The surface covered by this antibody Fv combined a helical stretch of charged and nonpolar residues with a neighbouring strand and nearby loops. It belonged to RraB, a ribonuclease E inhibitor from Bacillaceae. All structures and binding effects described here were computed, not measured.

Target sequence: MFFKKRKFPRDEDGDVLHALDKYGCDFSVEQTVEFVIDVPNEISGIQVLEVLKTEGYRCELDHDEEEEMWTVYCFNDMMLTYEGIVEIQNKLRDLVHPLDGEIDGWGVGLEE

Starting design: VH: QITLKESGPTLVKPTQTLTLTCTFSGFSFSESGVVASWIRQPPGKALEWLASIASTNQKLYNPSLKSRLTVTKDTSKNQVVLTMTNMDPVDTATYYCAREDDGNGLYWGQGTLVTVSS VL: DIQMTQSPSSLSTSVGDRVTITCRASQDIDDELAWYQQKPGKAPKLLIYDADTLESGVASRFSGSGSGTDFTFTISSLQPEDVATYFCQQNDRYPYTFGQGTKLEIK

This is the structural model for those sequences.
Amino acid sequence: MFFKKRKFPRDEDGDVLHALDKYGCDFSVEQTVEFVIDVPNEISGIQVLEVLKTEGYRCELDHDEEEEMWTVYCFNDMMLTYEGIVEIQNKLRDLVHPLDGEIDGWGVGLEE
Amino acid sequence: QITLKESGPTLVKPTQTLTLTCTFSGFSFSESGVVASWIRQPPGKALEWLASIASTNQKLYNPSLKSRLTVTKDTSKNQVVLTMTNMDPVDTATYYCAREDDGNGLYWGQGTLVTVSS
Amino acid sequence: DIQMTQSPSSLSTSVGDRVTITCRASQDIDDELAWYQQKPGKAPKLLIYDADTLESGVASRFSGSGSGTDFTFTISSLQPEDVATYFCQQNDRYPYTFGQGTKLEIK
Repeated sequence: MFFKKRKFPRDEDGDVLHALDKYGCDFSVEQTVEFVIDVPNEISGIQVLEVLKTEGYRCELDHDEEEEMWTVYCFNDMMLTYEGIVEIQNKLRDLVHPLDGEIDGWGVGLEE
Repeated sequence: QITLKESGPTLVKPTQTLTLTCTFSGFSFSESGVVASWIRQPPGKALEWLASIASTNQKLYNPSLKSRLTVTKDTSKNQVVLTMTNMDPVDTATYYCAREDDGNGLYWGQGTLVTVSS
Repeated sequence: DIQMTQSPSSLSTSVGDRVTITCRASQDIDDELAWYQQKPGKAPKLLIYDADTLESGVASRFSGSGSGTDFTFTISSLQPEDVATYFCQQNDRYPYTFGQGTKLEIK
């Protein structure tokens, strides 16, 4: 008897989706996805916030003073699909790269 | 050679918070597809999965312990940190960190024994 | 949660003998099962994943088989260095769960 349960490519995004599936995430409803964007300083962070706000995203700028890191968190309500996650990351990357922003990942909070 | 090393206190008192650190060598936790896990083994008992964190910052918790657990990463130090609140003598165990590679299996650190006692 | 039941709990046999250990999952886990070797005071070491795939660098005397709920781990010819506790782990869904282990000794 043969079974194949892996529904996602074996890459960073596919691995996270696979883990979420194994965790029992509900793929039949929209989830709030948090995308993580690294920026080198506050100026780049504010510029990224403005560009993403213009595109309709909800975003927050965070400063970790201990690590001297600046991060923009971008939130998108979406269906969790591999193609959708890749597409959004590519769109975000194109918008933030000219402002020295880099995509550093994404995640979904699971509530019981 | 890829290694994982757990560090933290070996003795805690009941009600205290345990903080354990896993330090990776031979690879960066920021590498694609890496998932780190915390697992414990009470003396003479089966292993119990506690929590996992992906390099993308996705976090997963054992539902039976979720209210007591926090897992975080510190990419600059190549570390993952587990915090477990309200420790009790039944939480005495060897605590392991492990790396999940491509979802195939777990590659374990050496473990650290944590004793919870008055 | 998926319960993993392992048999036997302990086994004592001779060098060169064939060793068989079984693991049963309470639910269908496809081939998402790993086998580990743990020597006293040491970390578990991955031997087999996906039920039947031998991990790189692991001796060919170790093998696994099964799918669904019933799995078997085999040592074709027991060696002195194989004295350890062996346990299975389902990797199909969280929480990951583990067999209670089989302590293997040499007569």

Binder residues carry the prefix H: (heavy chain) or L: (light chain), and target residues have none. Numbering runs sequentially along each chain rather than following an antibody scheme. Each variant was built on the best design so far and compared with it.

L:Y94I replaced a CDR-L3 tyrosine that lay against target Ala19, Lys22 and Tyr23 and shared a backbone-to-backbone hydrogen bond with Lys22. The variant scored far below the starting design. It could not be placed reliably on the target, which suggested that branched isoleucine, although nonpolar, was a poor substitute for the broad ring.

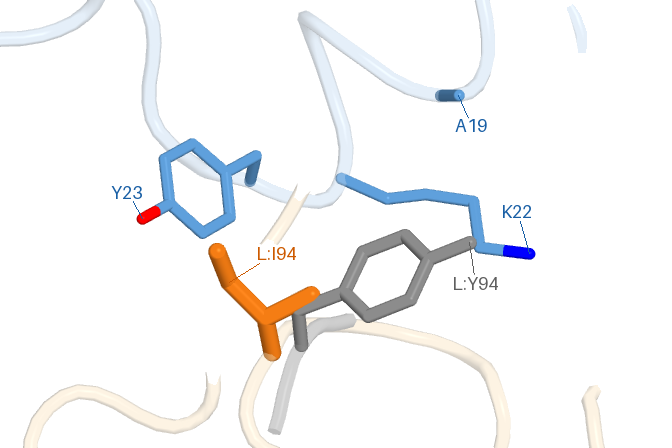
L:Y94I is overlaid on the earlier design's pose, with the old side chain gray, the new one orange, and target Ala19, Lys22 and Tyr23 blue. The close-ups each come from a single predicted structure, whose polar contacts are dashed; the description keeps to bonds found in a majority of the models.

In CDR-H2, H:T56L changed a threonine that touched target Glu12, Val16 and Gly105 and hydrogen-bonded to the backbone of Trp106. This was predicted to impair binding severely, and no dependable model of the complex emerged. Leucine lacks a hydroxyl and may have been too large for this spot between helix and strand.

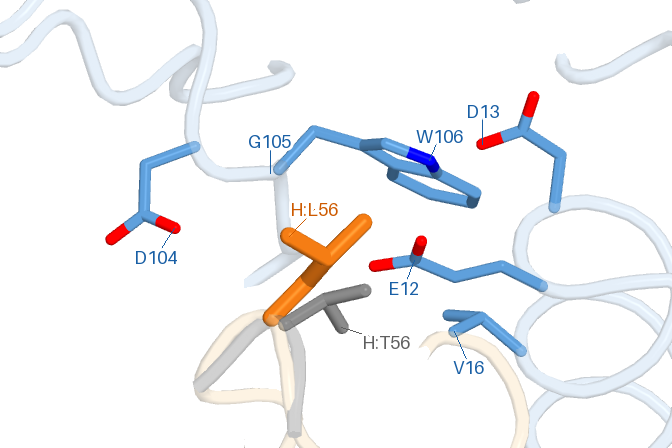
H:T56L is overlaid on the earlier pose beside target Glu12, Asp13, Val16, Asp104, Gly105 and Trp106.

H:A54F enlarged a CDR-H2 alanine that only grazed Val16. The change was expected to enhance affinity greatly and was carried forward. The new ring rested on Val16 and Ala19, probably burying nonpolar helix surface that a methyl group could not cover. That gain apparently outweighed the loss of the hydrogen bond from H:Thr56 to Trp106.

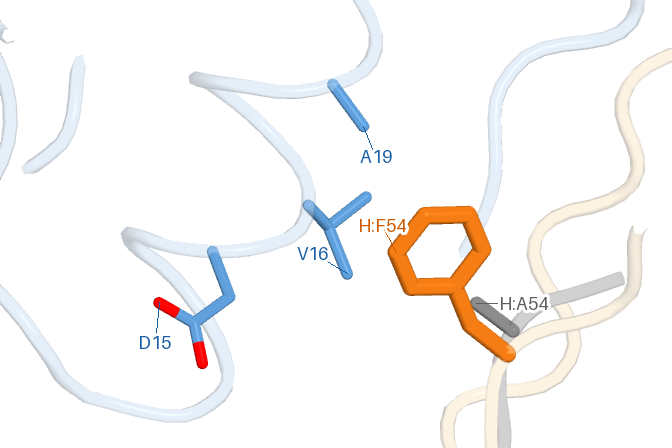
H:A54F is shown with target Asp15, Val16 and Ala19.

H:Gln58, in the same loop, lay against Val16, Leu20 and Gly107 and hydrogen-bonded to the Val108 backbone. With H:Q58R, the variant scored far below the best design so far. Its position on the target was uncertain, but a longer, charged side chain plausibly fitted badly into these largely nonpolar surroundings.

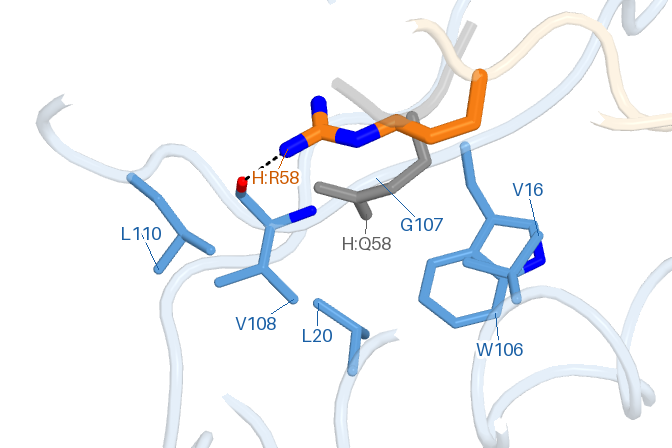
H:Q58R is shown with target Val16, Leu20, Trp106, Gly107, Val108 and Leu110.

H:Y61F removed the hydroxyl from a CDR-H2 tyrosine whose backbone hydrogen-bonded to target Tyr23. Predicted binding was essentially unchanged, so tyrosine stayed. Phenylalanine made the same bond, as expected for a contact formed by the main chain.

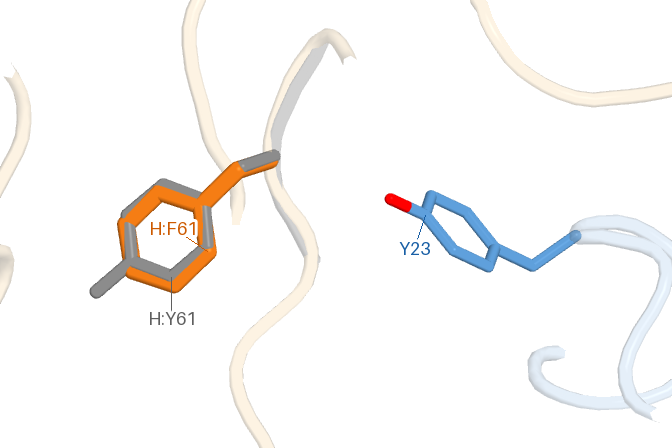
H:Y61F appears beside target Tyr23.

One position earlier, H:L60D put aspartate in place of a leucine that leaned on Tyr23. This was expected to reduce affinity sharply. Aspartate found no lasting partner, and the contact of H:Gln58 with Leu20 disappeared, as did the hydrogen bonds from H:Tyr61 to Tyr23 and from L:Tyr96 to Lys22. Although H:Lys73 gained a salt bridge to Asp104, exchanging a nonpolar contact for a charge seemed to unsettle the neighbourhood.

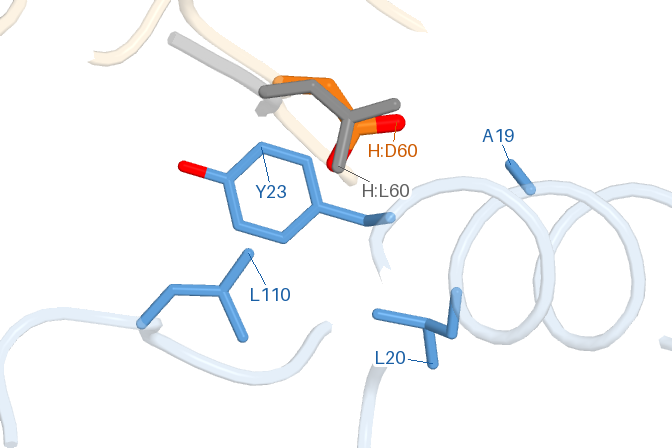
H:L60D is shown with target Ala19, Leu20, Tyr23 and Leu110.

H:K59N shortened and neutralised a CDR-H2 lysine that just brushed Leu110. The variant scored about level and was set aside. Asparagine remained equally peripheral, and new links to Asp104, hydrogen bonds from H:Asn57 and a salt bridge from H:Lys73, brought no evident benefit.

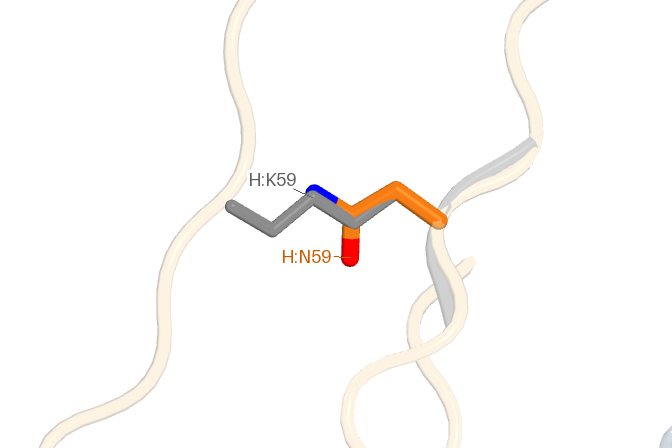
H:K59N is shown with no target residue near enough to draw.

H:Q58W placed tryptophan where glutamine met Val16, Leu20, Gly107 and the Val108 backbone. It was predicted to impair binding greatly. Tryptophan kept those contacts and added Ala19, and salt bridges formed elsewhere, but H:Tyr61 and L:Tyr96 lost their hydrogen bonds to the helix. Together with the arginine result, this suggested that a larger side chain here disturbed the wider fit.

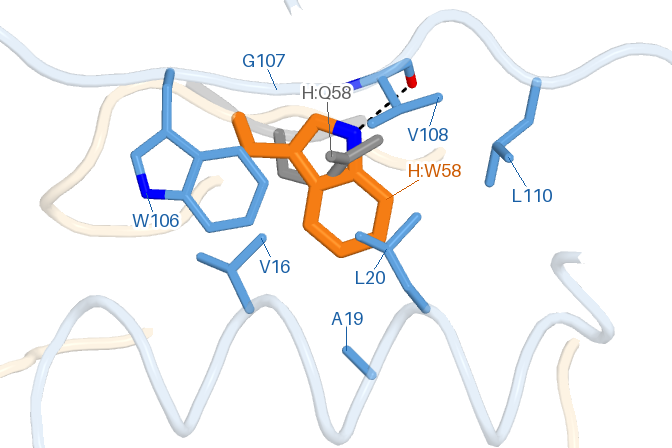
H:Q58W is shown among target Val16, Ala19, Leu20, Trp106, Gly107, Val108 and Leu110.

L:Y94S swapped the ring lying over Ala19, Lys22 and Tyr23 for a small polar side chain. The change was expected to hurt badly, and it left the binder without a reliable placement. Since neither serine's hydroxyl nor isoleucine's nonpolar bulk could replace tyrosine, the aromatic surface was probably what mattered.

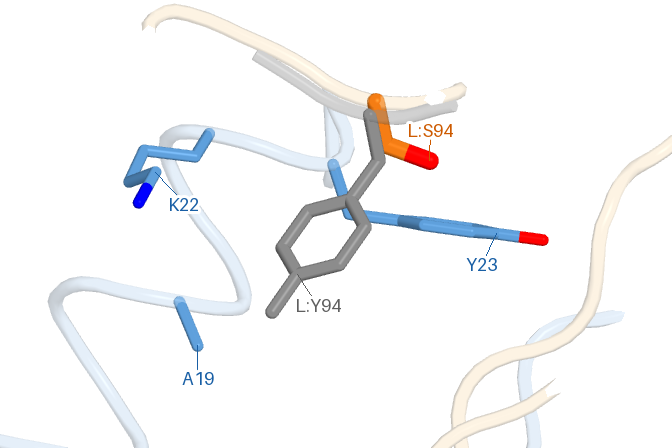
L:Y94S is overlaid on the earlier pose with target Ala19, Lys22 and Tyr23.

H:Y61H introduced a smaller, more polar ring at the position whose backbone bonded to Tyr23. Expected affinity hardly moved, and the change was not kept. The backbone bond survived, again implying little role for the side chain, and H:Lys73 gained its salt bridge to Asp104.

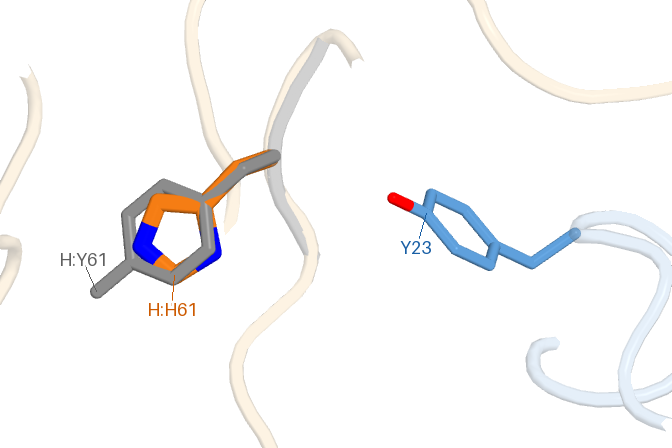
H:Y61H appears beside target Tyr23.

In CDR-H1, H:G33R gave a long, positive side chain to a glycine that scarcely reached Asp15. It was predicted to improve binding and joined H:A54F in the best design so far. Arginine formed a salt bridge with Asp15, hydrogen-bonded to the Arg10 backbone and lay along Arg10 and Asp11. Its match to this acidic patch probably outweighed the nearby positive charge of target Arg6.

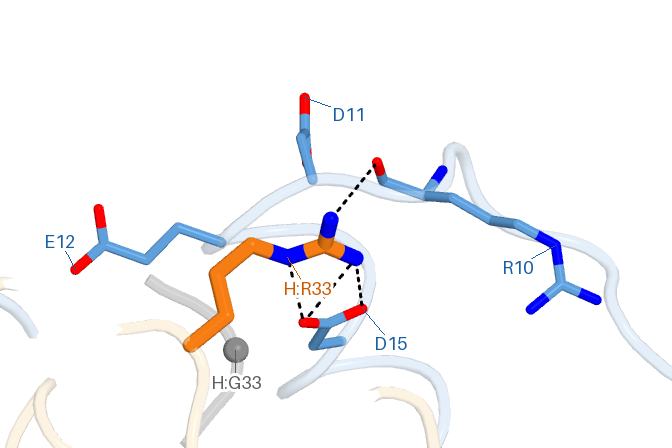
H:G33R is shown with target Arg10, Asp11, Glu12 and Asp15.

L:Y96W enlarged a CDR-L3 tyrosine that, in the current model, made only glancing contact with Lys22. The variant scored about the same, so tyrosine was retained. Tryptophan had no consistent target contact, while H:Asp102 no longer sat near the like-charged Asp15. Both differences may have been too small to matter.

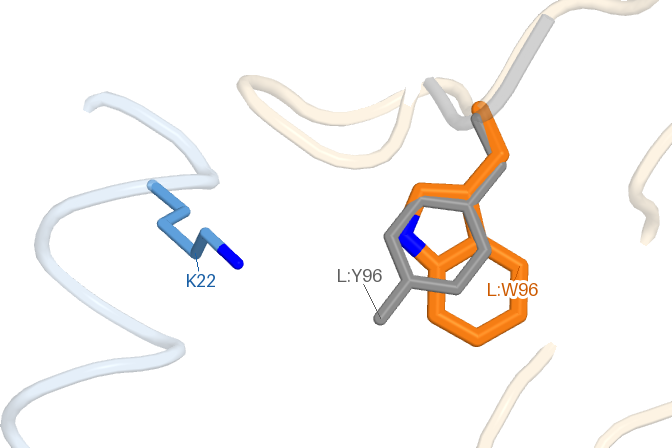
L:Y96W appears beside target Lys22.

H:Y61F was then made with H:Arg33 present, again at the residue whose main chain held Tyr23. It was expected neither to help nor to hurt and was left out. The hydrogen bond persisted, consistent with both earlier results at this position.

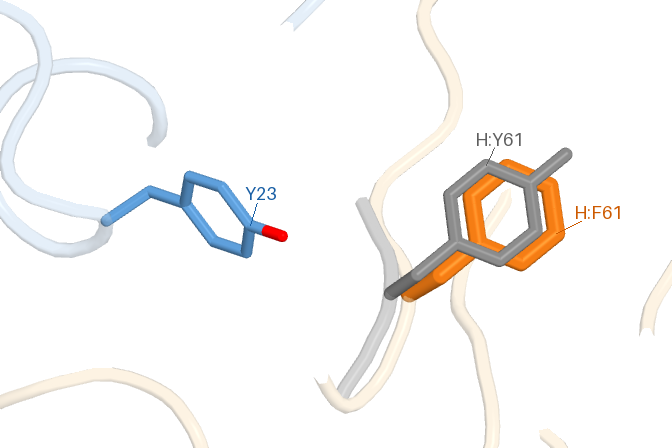
H:Y61F, in the design carrying H:Arg33, appears beside target Tyr23.

L:D30P put proline in place of a CDR-L1 aspartate at the fringe of target Lys4. Predicted binding stayed much as it was, and the change was dropped. Proline touched Phe2, and H:Arg33 gained contact with Glu12. A contact so near the target's possibly mobile N-terminus may have been worth little.

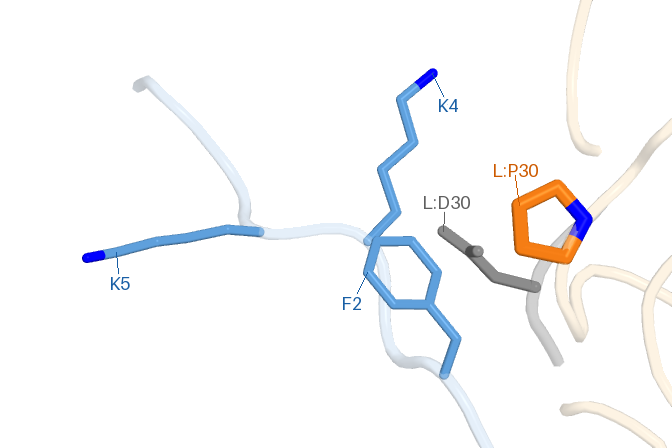
L:D30P is shown with target Phe2, Lys4 and Lys5.

H:G105F added a ring to a CDR-H3 glycine that had no sustained contact with the target. The variant scored above the best design so far and took its place. Phenylalanine had no such contact either, so direct interactions did not explain the gain. Elsewhere, H:Asp102 gained a hydrogen bond to His18 and lost both its salt bridge to Arg10 and its unfavourable proximity to Asp15. H:Thr56 regained its bond to the Trp106 backbone, and H:Arg33 reached Glu12. The ring may have acted indirectly, by reshaping the loops.

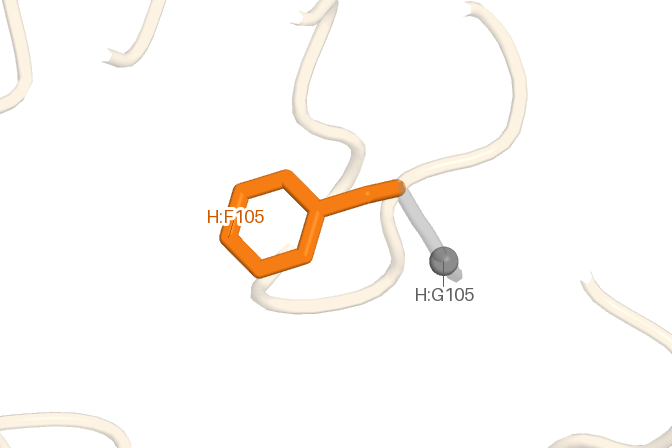
H:G105F is shown with no target residue within drawing range.

H:F54N exchanged the ring covering Val16 and Ala19 for a small amide. This was expected to reduce affinity, so phenylalanine stayed. Like the original alanine, asparagine only skimmed Val16, supporting the inference that this patch suited a large nonpolar partner.

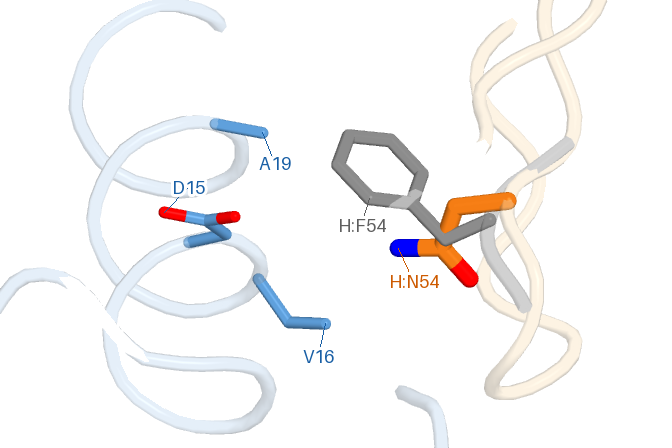
H:F54N is shown with target Asp15, Val16 and Ala19.

The best design overall carried H:G33R/H:A54F/H:G105F. It scored far above the start, and its interface was modelled with confidence.

Final design: VH: QITLKESGPTLVKPTQTLTLTCTFSGFSFSESRVVASWIRQPPGKALEWLASIFSTNQKLYNPSLKSRLTVTKDTSKNQVVLTMTNMDPVDTATYYCAREDDGNFLYWGQGTLVTVSS VL: DIQMTQSPSSLSTSVGDRVTITCRASQDIDDELAWYQQKPGKAPKLLIYDADTLESGVASRFSGSGSGTDFTFTISSLQPEDVATYFCQQNDRYPYTFGQGTKLEIK

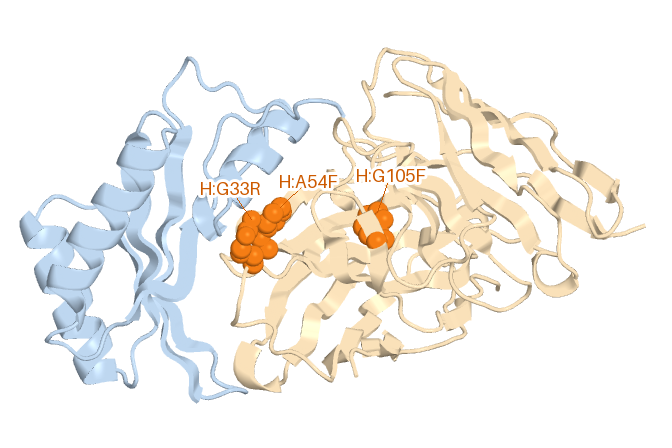
The whole final complex shows the target in pale blue, the binder in pale orange and the side chains changed from the start as orange spheres.

The predictions favoured a binder that covered the helical face formed by target Val16, Ala19, Leu20 and Tyr23 and met the charges around it. That meant aromatic rings at H:Phe54 and L:Tyr94, nonpolar H:Leu60 against Tyr23, and positive H:Arg33 beside Asp15. Between helix and strand, they favoured the modest polar side chains of H:Thr56 and H:Gln58, which hydrogen-bonded to the target backbone. H:Phe105 was also preferred, probably for an indirect effect.

H:Lys59, H:Tyr61, L:Asp30 and L:Tyr96 tolerated the replacements tried without predicted gain. The changes to avoid were removing the ring from H:Phe54 or L:Tyr94, putting an acid in place of H:Leu60, and enlarging H:Thr56 or H:Gln58, even where the larger residue touched more of the target.